The target was the flagellar basal-body rod protein FlgC from Pseudomonadota.

Target sequence: MSNSLFSIIGSALNAQDQRMSAISSNLANASSVAAPGQQPYRAHELVFQAQPVVGDASGGGSDGTADDASLGVQVVGTVQSNAPPTRKYDPGSPYADSSGYVTSSNVSPVEEMVNMIDSSNSYSASVAMLQQAGRIDQQMISSFQVA

Starting minibinder sequence: SAEQDRLLQLLLRKMQRITEKADRAAISASRRAQRKARRLERVVRKVSREIATGHPDIDLLLALVAEFLAIHLSP

Predicted starting complex, target first:
């Protein structure tokens, strides 16, 4: 069995694991409050890039498309969301500004919940594909060993 | 808000789709798979009920989503 399939599935699992970590960090900081004059926590979003499969990228078409050759994914960076932060009226807070408002993060907990569901579903699908790939590889070995 | 309402409905639909897949898998599967599907259904009903209040408790929803994921990702 080709190493490219395991590499494709492995990169997908690693990318989803990193995505879940970012989602967890966003949720943990969702209600954090910035001191006056300081920047509030901003949601982290991962940047993904298709990557060639190591060793043999010839699975793609010969017309210059990289669809087959770039079946893996990798996280190439993290950016911060540009969504505006939440402001709450809390004049008794030590973090309130002169108008009585505190500035919280720009994390949307419901959006992070949606992202969490998507990430978990993709993870489960990748594990299932890995298990299937392992069964096919074992069947091939067993076929050659039977005399 | 309208955006939050939209995101709540999206959350519910995605959870329902996972649960529907589990229900179909349970039709011809072990008693463990059937119990898993029923547990997912129960959590989805709780989320749907909470959204239907019109004033969803975000902390409760997060706890329910965490419970759903623990069931979904269990063997």
């Amino acid at each position: 069995m080709s190493n490219s399939l395991f590499s494709i599935i492995g990169s997908a699992l690693n990318a989803q694991d990193q995505r879940m970590s970012a989602i967890s960090s966003n949720l943990a900081n969702a209600s954090s409050v910035a001191a006056p004059g300081q920047q509030p926590y901003r949601a982290h979003e991962l940047v993904f890039q298709a990557q060639p499969v190591v060793g043999d990228a010839s699975g793609g078409g010969s017309d210059g498309t990289a669809d087959d050759a770039s079946l893996g994914v990798q996280v190439v960076g993290t950016v911060q969301s540009n969504a505006p932060p939440t402001r709450k009226y809390d004049p008794g807070s030590p973090y309130a500004d002169s108008s009585g408002y505190v500035t919280s993060s720009n994390v949307s907990p419901v959006e992070e919940m949606v992202n969490m569901i998507d990430s978990s579903n993709s993870y489960s699908a990748s594990v299932a594909m890995l298990q299937q790939a392992g069964r096919i590889d074992q069947q091939m070995i067993s076929s050659f060993q039977v005399a | 808000s309208a955006e939050q309402d939209r995101l709540l409905q999206l959350l519910l639909r995605k959870m329902q789709r996972i649960t529907e897949k589990a229900d179909r898998a349970a039709i011809s599967a072990s008693r463990r798979a059937q119990r898993k599907a029923r547990r997912l259904e129960r959590v989805v009903r709780k989320v749907s009920r909470e959204i239907a209040t019109g004033h969803p408790d975000i902390d409760l929803l997060l706890a329910l989503v965490a419970e759903f994921l623990a069931i979904h990702l269990s063997p």

All structures and changes in binding described here were predicted by computation, and none was measured in the laboratory.

The first mutant of the binder carried serine in place of Gln4 and methionine in place of Leu62. According to the prediction, it held the target no better or worse than the starting design, which remained the template. Methionine kept leucine's contacts with target Leu27 and Met113, while serine gave up only a glancing touch on target Val110.

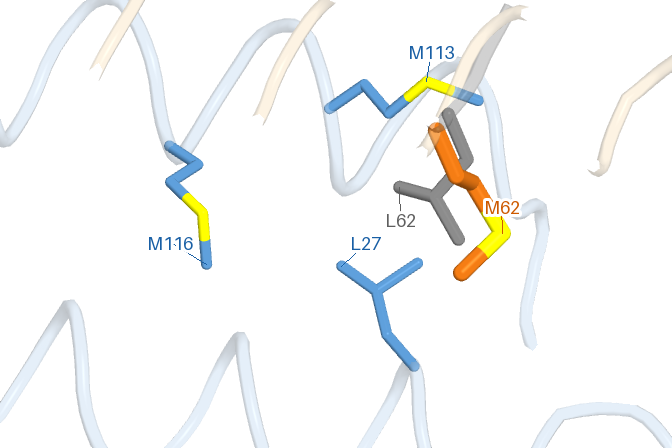
Methionine (orange) in place of binder Leu62 (gray), with target Leu27, Met113 and Met116 (blue). Throughout, dashed lines are the polar contacts of just the one model drawn; some don't hold up in repeat predictions, and the text doesn't count them.

With histidine in place of Leu73, the modelled interface was plausibly as stable as before. In the binder's third helix, packing against target Ser120 gave way to a hydrogen bond with it, apparently an even exchange.

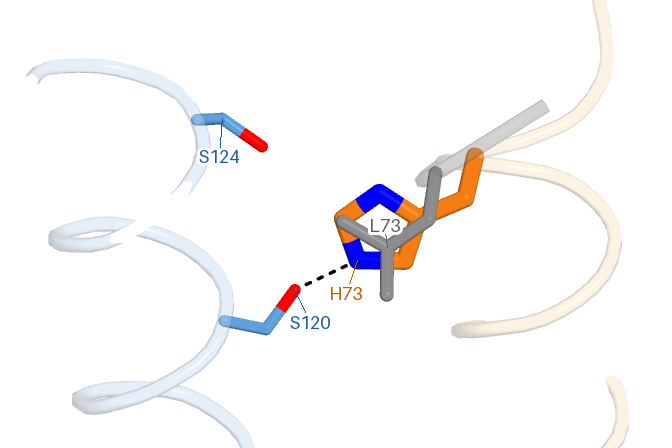
Histidine in place of Leu73, beside target Ser120 and Ser124.

A mutant with alanine in place of Leu11 and phenylalanine in place of Leu61 was judged worse in predicted binding. Both leucines had rested on target Met113, and Leu11, in the first helix, also met target Val114. No reliable pose emerged, and either a cavity left by alanine or crowding by phenylalanine could have been responsible.

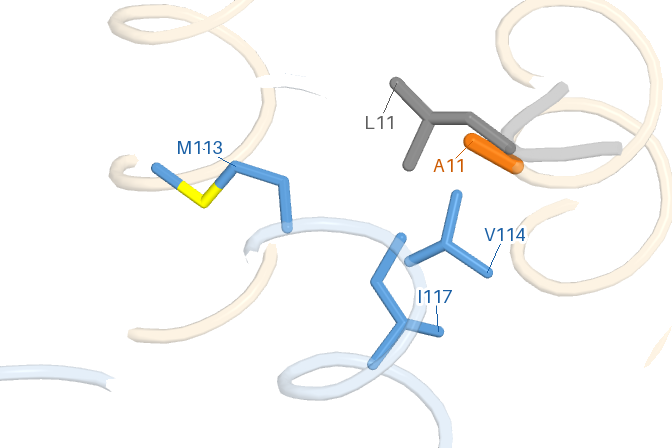
Alanine in place of Leu11, with target Met113, Val114 and Ile117.

The mutant with leucine in place of Ile18 was predicted to bind far worse. Isoleucine had packed from the first helix against target Asn121, whereas the mutant could not be placed with confidence. Since the two side chains are isomers, shape probably mattered more here than hydrophobicity alone.

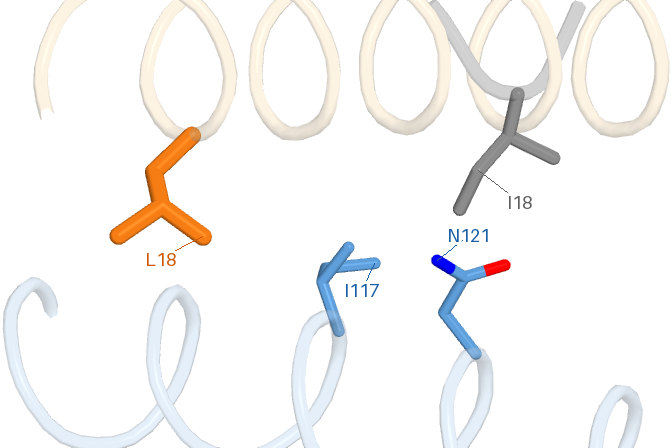
Leucine in place of Ile18, overlaid on the template's pose near target Ile117 and Asn121.

With glutamine in place of Leu62, computed binding came out stronger, and this mutant became the template. Glutamine stayed against target Leu27 but lost leucine's contact with target Met113, a change that did not by itself explain the gain.

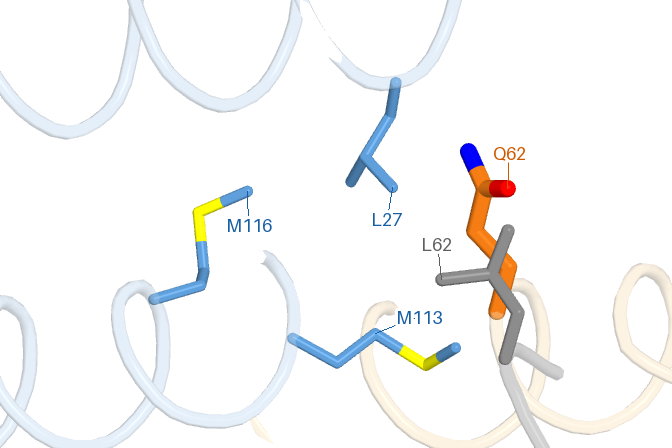
Glutamine in place of Leu62, with target Leu27, Met113 and Met116.

According to the prediction, phenylalanine in place of Leu7 and arginine in place of Leu11 made the binder far worse at holding the target. Leu7 had lain against target Val110 and Glu111, and Leu11 against target Met113 and Val114. The mutant had no dependable pose. Burying a charge on that nonpolar patch would be costly, although arginine's effect was not isolated.

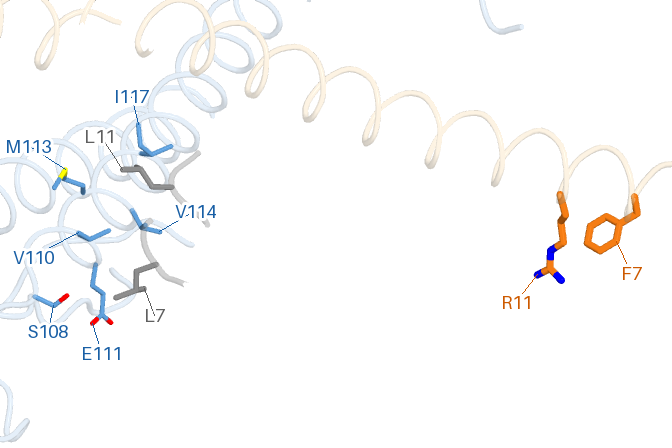
Phenylalanine and arginine in place of Leu7 and Leu11, overlaid on the template's pose near target Val110, Glu111, Met113 and Val114.

Valine in place of Phe68 left the modelled interface plausibly less stable. The aromatic ring had reached from the third helix to target Ile117. Valine made no lasting contact and was presumably too short to span the gap.

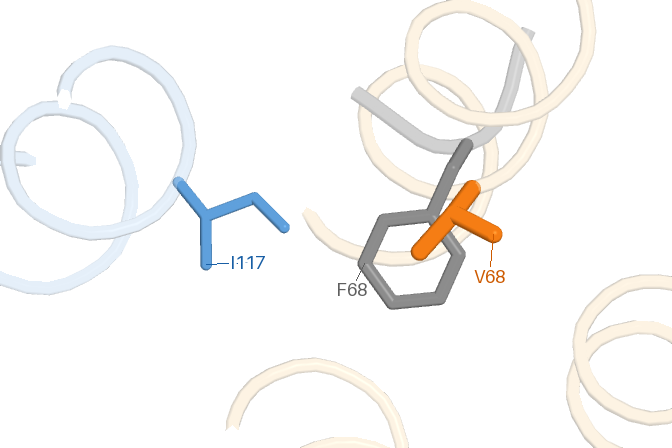
Valine in place of Phe68, with target Ile117.

Serine in place of Gln62, together with tryptophan in place of His72, gave predicted binding judged equivalent to the template's. Serine only grazed target Leu27 and Met113, while packing at binder position 72 shifted from target Ser120 to Ser124. The substitutions may each have been neutral or may have offset one another.

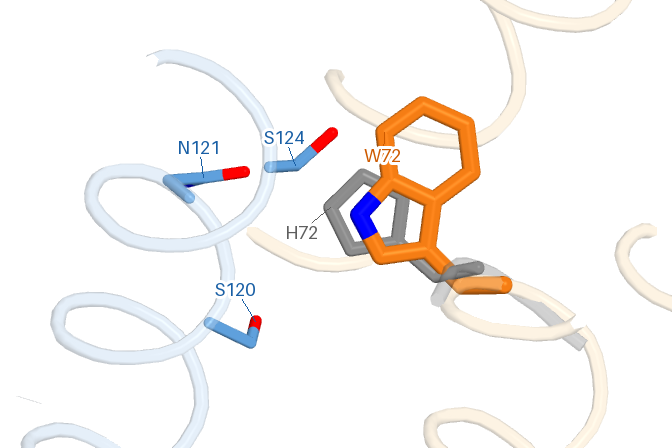
Tryptophan in place of His72, with target Ser120, Asn121 and Ser124.

The mutant with histidine in place of Leu8 and glutamine in place of Ile18 was expected to bind far worse. The original side chains had packed against target Val110 and Asn121, respectively, and no trustworthy pose was found without them. Making the first helix's contact face more polar was a likely cause, though neither substitution could be singled out.

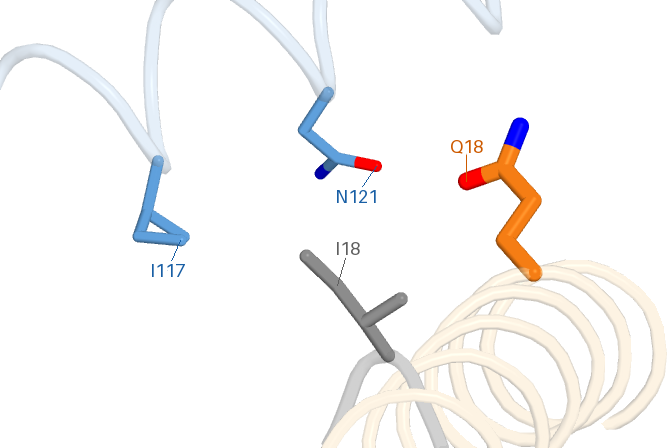
Glutamine in place of Ile18, overlaid on the template's pose near target Ile117 and Asn121.

With valine in place of Leu69, computed binding came out stronger, and the substitution was carried forward. Leucine had contacted target Met116 and Ile117, whereas valine sat against target Ser120. Binder His72 gained a hydrogen bond to target Ser120 and packing against Asn121, and binder Leu73 reached target Met20. The shorter side chain may have let the end of the third helix settle closer.

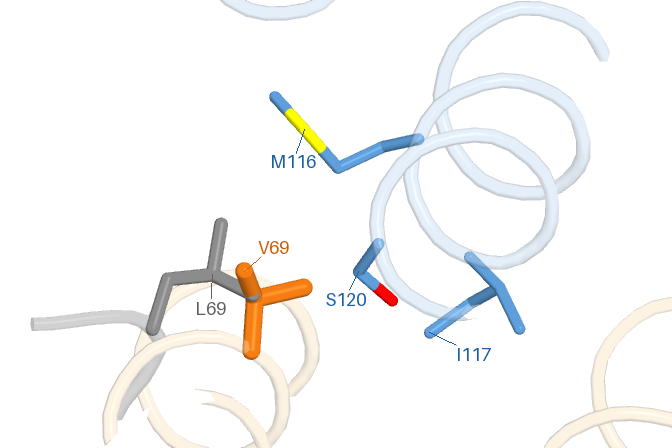
Valine in place of Leu69, with target Met116, Ile117 and Ser120.

According to the prediction, valine in place of Gln4 and glycine in place of Ser28 made the binder better at holding the target, and both entered the template. Position 4 still only brushed target Val110, and position 28, in a binder loop, made no persistent contact before or after. Binder His72 even lost its hydrogen bond to target Ser120 and its contact with Asn121, so the contacts left the improvement unexplained.

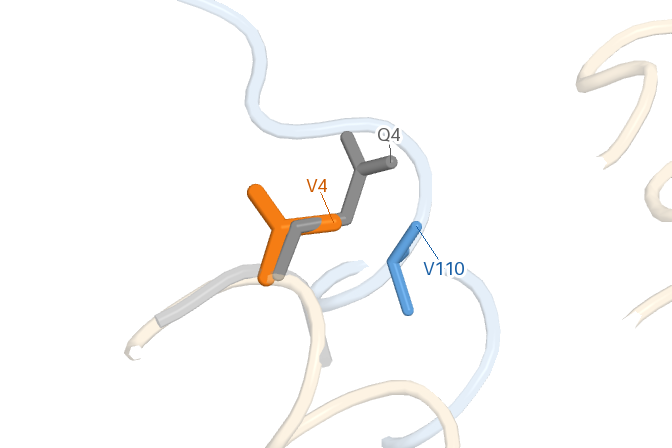
Valine in place of Gln4, near target Val110.

With phenylalanine in place of Ile58, the modelled interface was plausibly as stable as before. The larger side chain, in the third helix, kept the contact with target Pro109 and extended to Val110, without evident benefit.

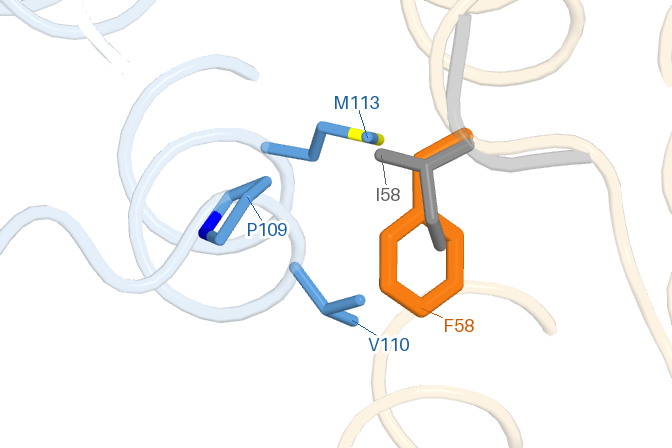
Phenylalanine in place of Ile58, with target Pro109, Val110 and Met113.

The mutant with isoleucine in place of Gln62 was judged equivalent in predicted binding. Isoleucine retained target Leu27 and regained Met113 as packing partners. This argued against crediting glutamine's earlier advantage simply to polarity or to release of that methionine.

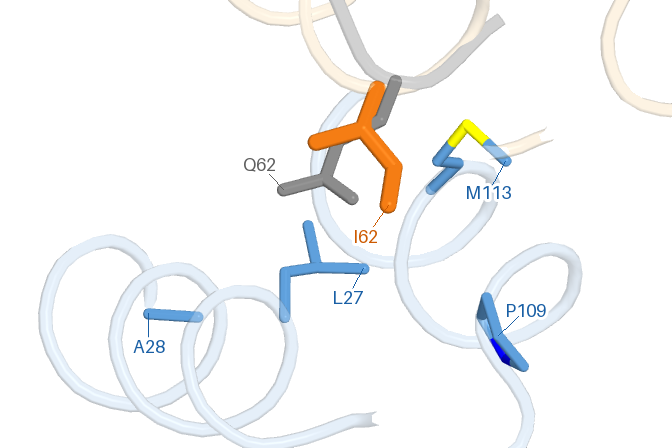
Isoleucine in place of Gln62, with target Leu27, Ala28, Pro109 and Met113.

The mutant with asparagine in place of Leu73 was predicted to bind about as well as the template. Leucine had touched target Met20, Ser120, Tyr123 and Ser124. Asparagine kept only Ser120 and Tyr123 of these but formed hydrogen bonds to that serine, including its backbone. Binder His72 also traded packing on target Ser120 for a hydrogen bond and met target Asn121. Polar bonds seemed to compensate for lost packing.

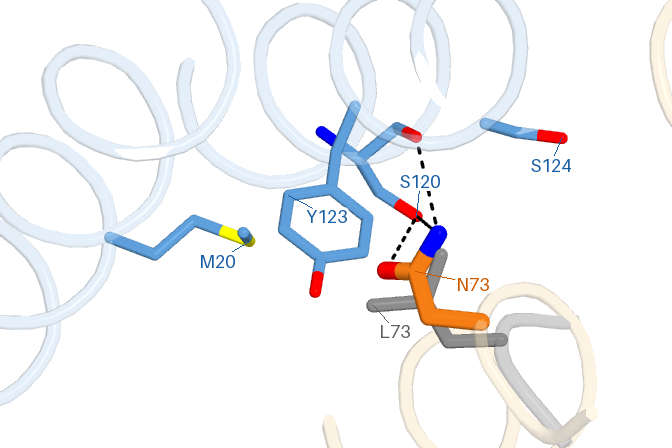
Asparagine in place of Leu73, with target Met20, Ser120, Tyr123 and Ser124.

With tryptophan in place of Leu11, computed binding came out far weaker. Leucine's fit against target Met113 and Val114 gave way to an uncertain pose, perhaps because the indole was too bulky. Taken with the mutants containing alanine and arginine here, this suggested a need for a medium-sized aliphatic side chain.

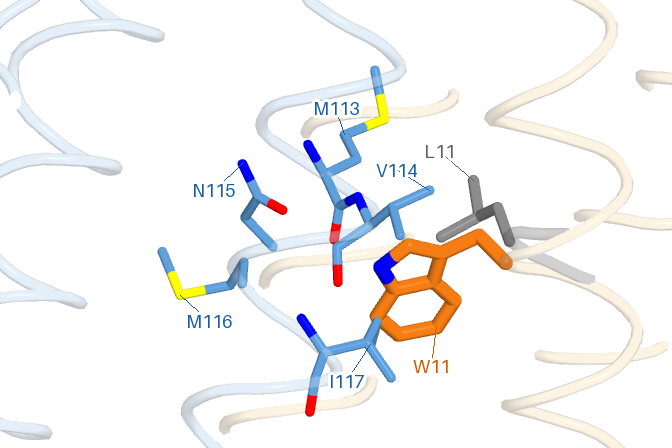
Tryptophan in place of Leu11, overlaid on the template's pose near target Met113, Val114 and Ile117.

According to the prediction, proline in place of Ile18 and methionine in place of Leu73 made the binder far worse at holding the target. No credible pose remained to show their contacts. Proline was the likelier cause, since it disrupts helices and removed the isoleucine that met target Asn121, while position 73 had tolerated other changes. Neither substitution was tried alone, however.

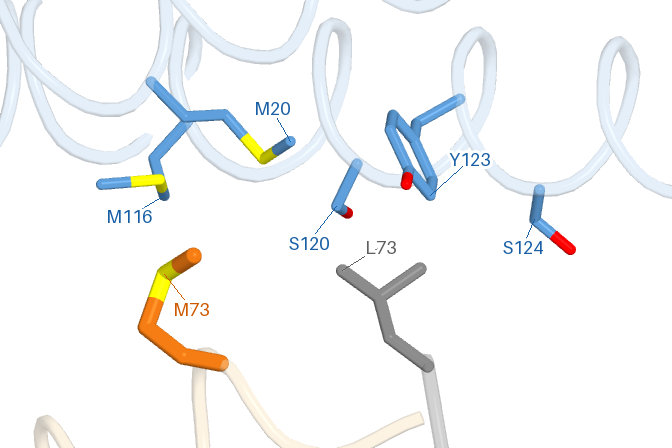
Methionine in place of Leu73, overlaid on the template's pose near target Met20, Ser120, Tyr123 and Ser124.

Methionine in place of Val65 left the modelled interface plausibly as stable as before. It preserved valine's packing from the third helix on target Met113 and Ile117 and added Met116, while binder His72 gained a hydrogen bond to target Asn121. The site apparently had room for a longer side chain without needing one.

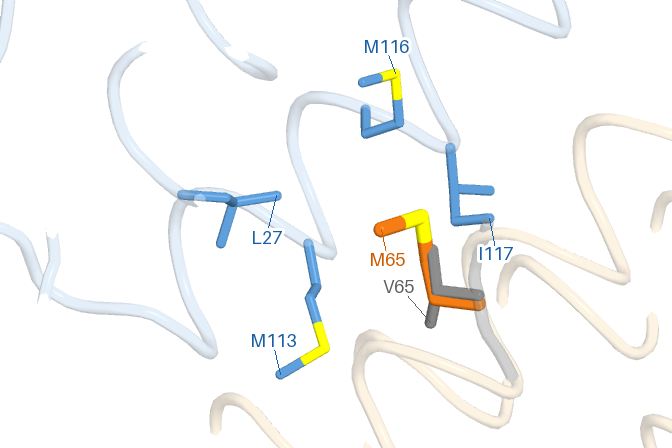
Methionine in place of Val65, with target Leu27, Met113, Met116 and Ile117.

For asparagine in place of Val69, predicted binding was judged equivalent. A hydrogen bond to target Ser120 replaced packing against it, and binder His72 shifted from target Ser120 to Asn121. Beside a serine hydroxyl, a compact polar residue seemed as suitable as a compact nonpolar one.

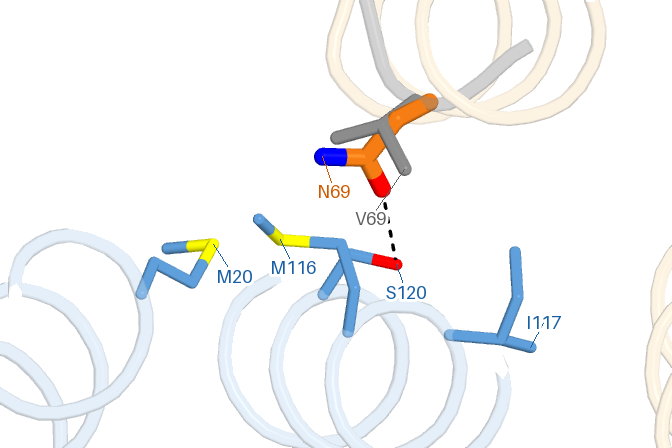
Asparagine in place of Val69, with target Met20, Met116, Ile117 and Ser120.

The mutant with glutamine in place of Val69 and threonine in place of His72 was predicted to bind far worse. Both original residues had lain against target Ser120, with histidine also touching Ser124. The binder now adopted a different pose, its Gln69 meeting target Ser24 and its Thr72 meeting target Met20 and Ser21. The pair may have spoiled the third helix's fit, but their separate effects were unknown.

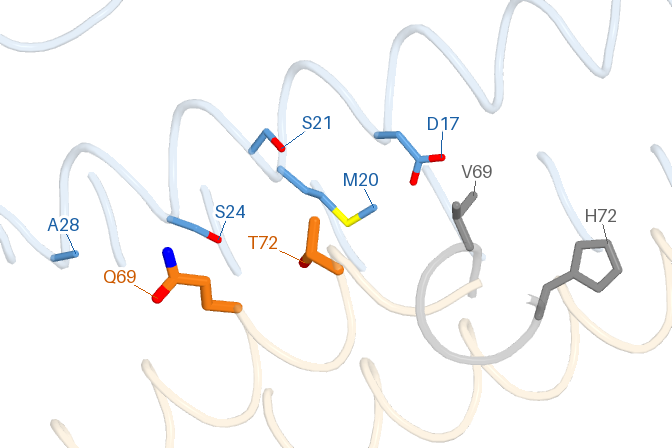
Glutamine and threonine in place of Val69 and His72, with the template overlaid on the new pose near target Met20, Ser21 and Ser24.

The best design of the series carried valine in place of Gln4, glycine in place of Ser28, glutamine in place of Leu62 and valine in place of Leu69. Its interface was modelled with confidence, and its predicted binding ranked far above that of the starting design.

Final sequence: SAEVDRLLQLLLRKMQRITEKADRAAIGASRRAQRKARRLERVVRKVSREIATGHPDIDLLQALVAEFVAIHLSP

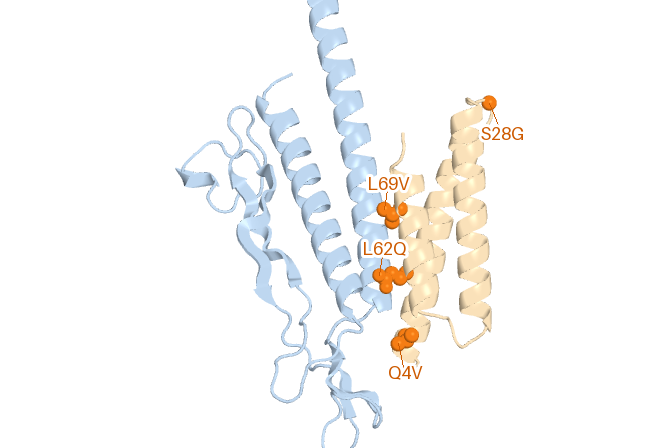
The final complex, with the target pale blue, the binder pale orange and the side chains that differ from the start as orange spheres.

Overall, the predictions favored a binder that laid two largely nonpolar helical faces along the target helix from Pro109 to Ser124. On the binder's first helix, leucines 7, 8, 10 and 11 covered target Val110, Met113 and Val114. Binder Lys14 formed a salt bridge with target Asp118, and binder Met15 and Ile18 met target Ile117 and Asn121, respectively. Leu11 and Ile18 were best left alone, since every mutant that altered either fared worse.

On the third helix, the favored design kept hydrophobic residues at 58, 61 and 65 over target Pro109, Met113 and Ile117, and a large ring at 68 to reach that isoleucine. Glutamine was preferred to leucine at 62, beside target Leu27, although isoleucine later served equally. Near target Ser120, the predictions favored a compact residue at 69, valine or asparagine, and accepted either packing or hydrogen bonding at 73. They disfavored shrinking Phe68 to valine and pairing glutamine at 69 with threonine at 72, and gave no reward for extra bulk at 58 or 65.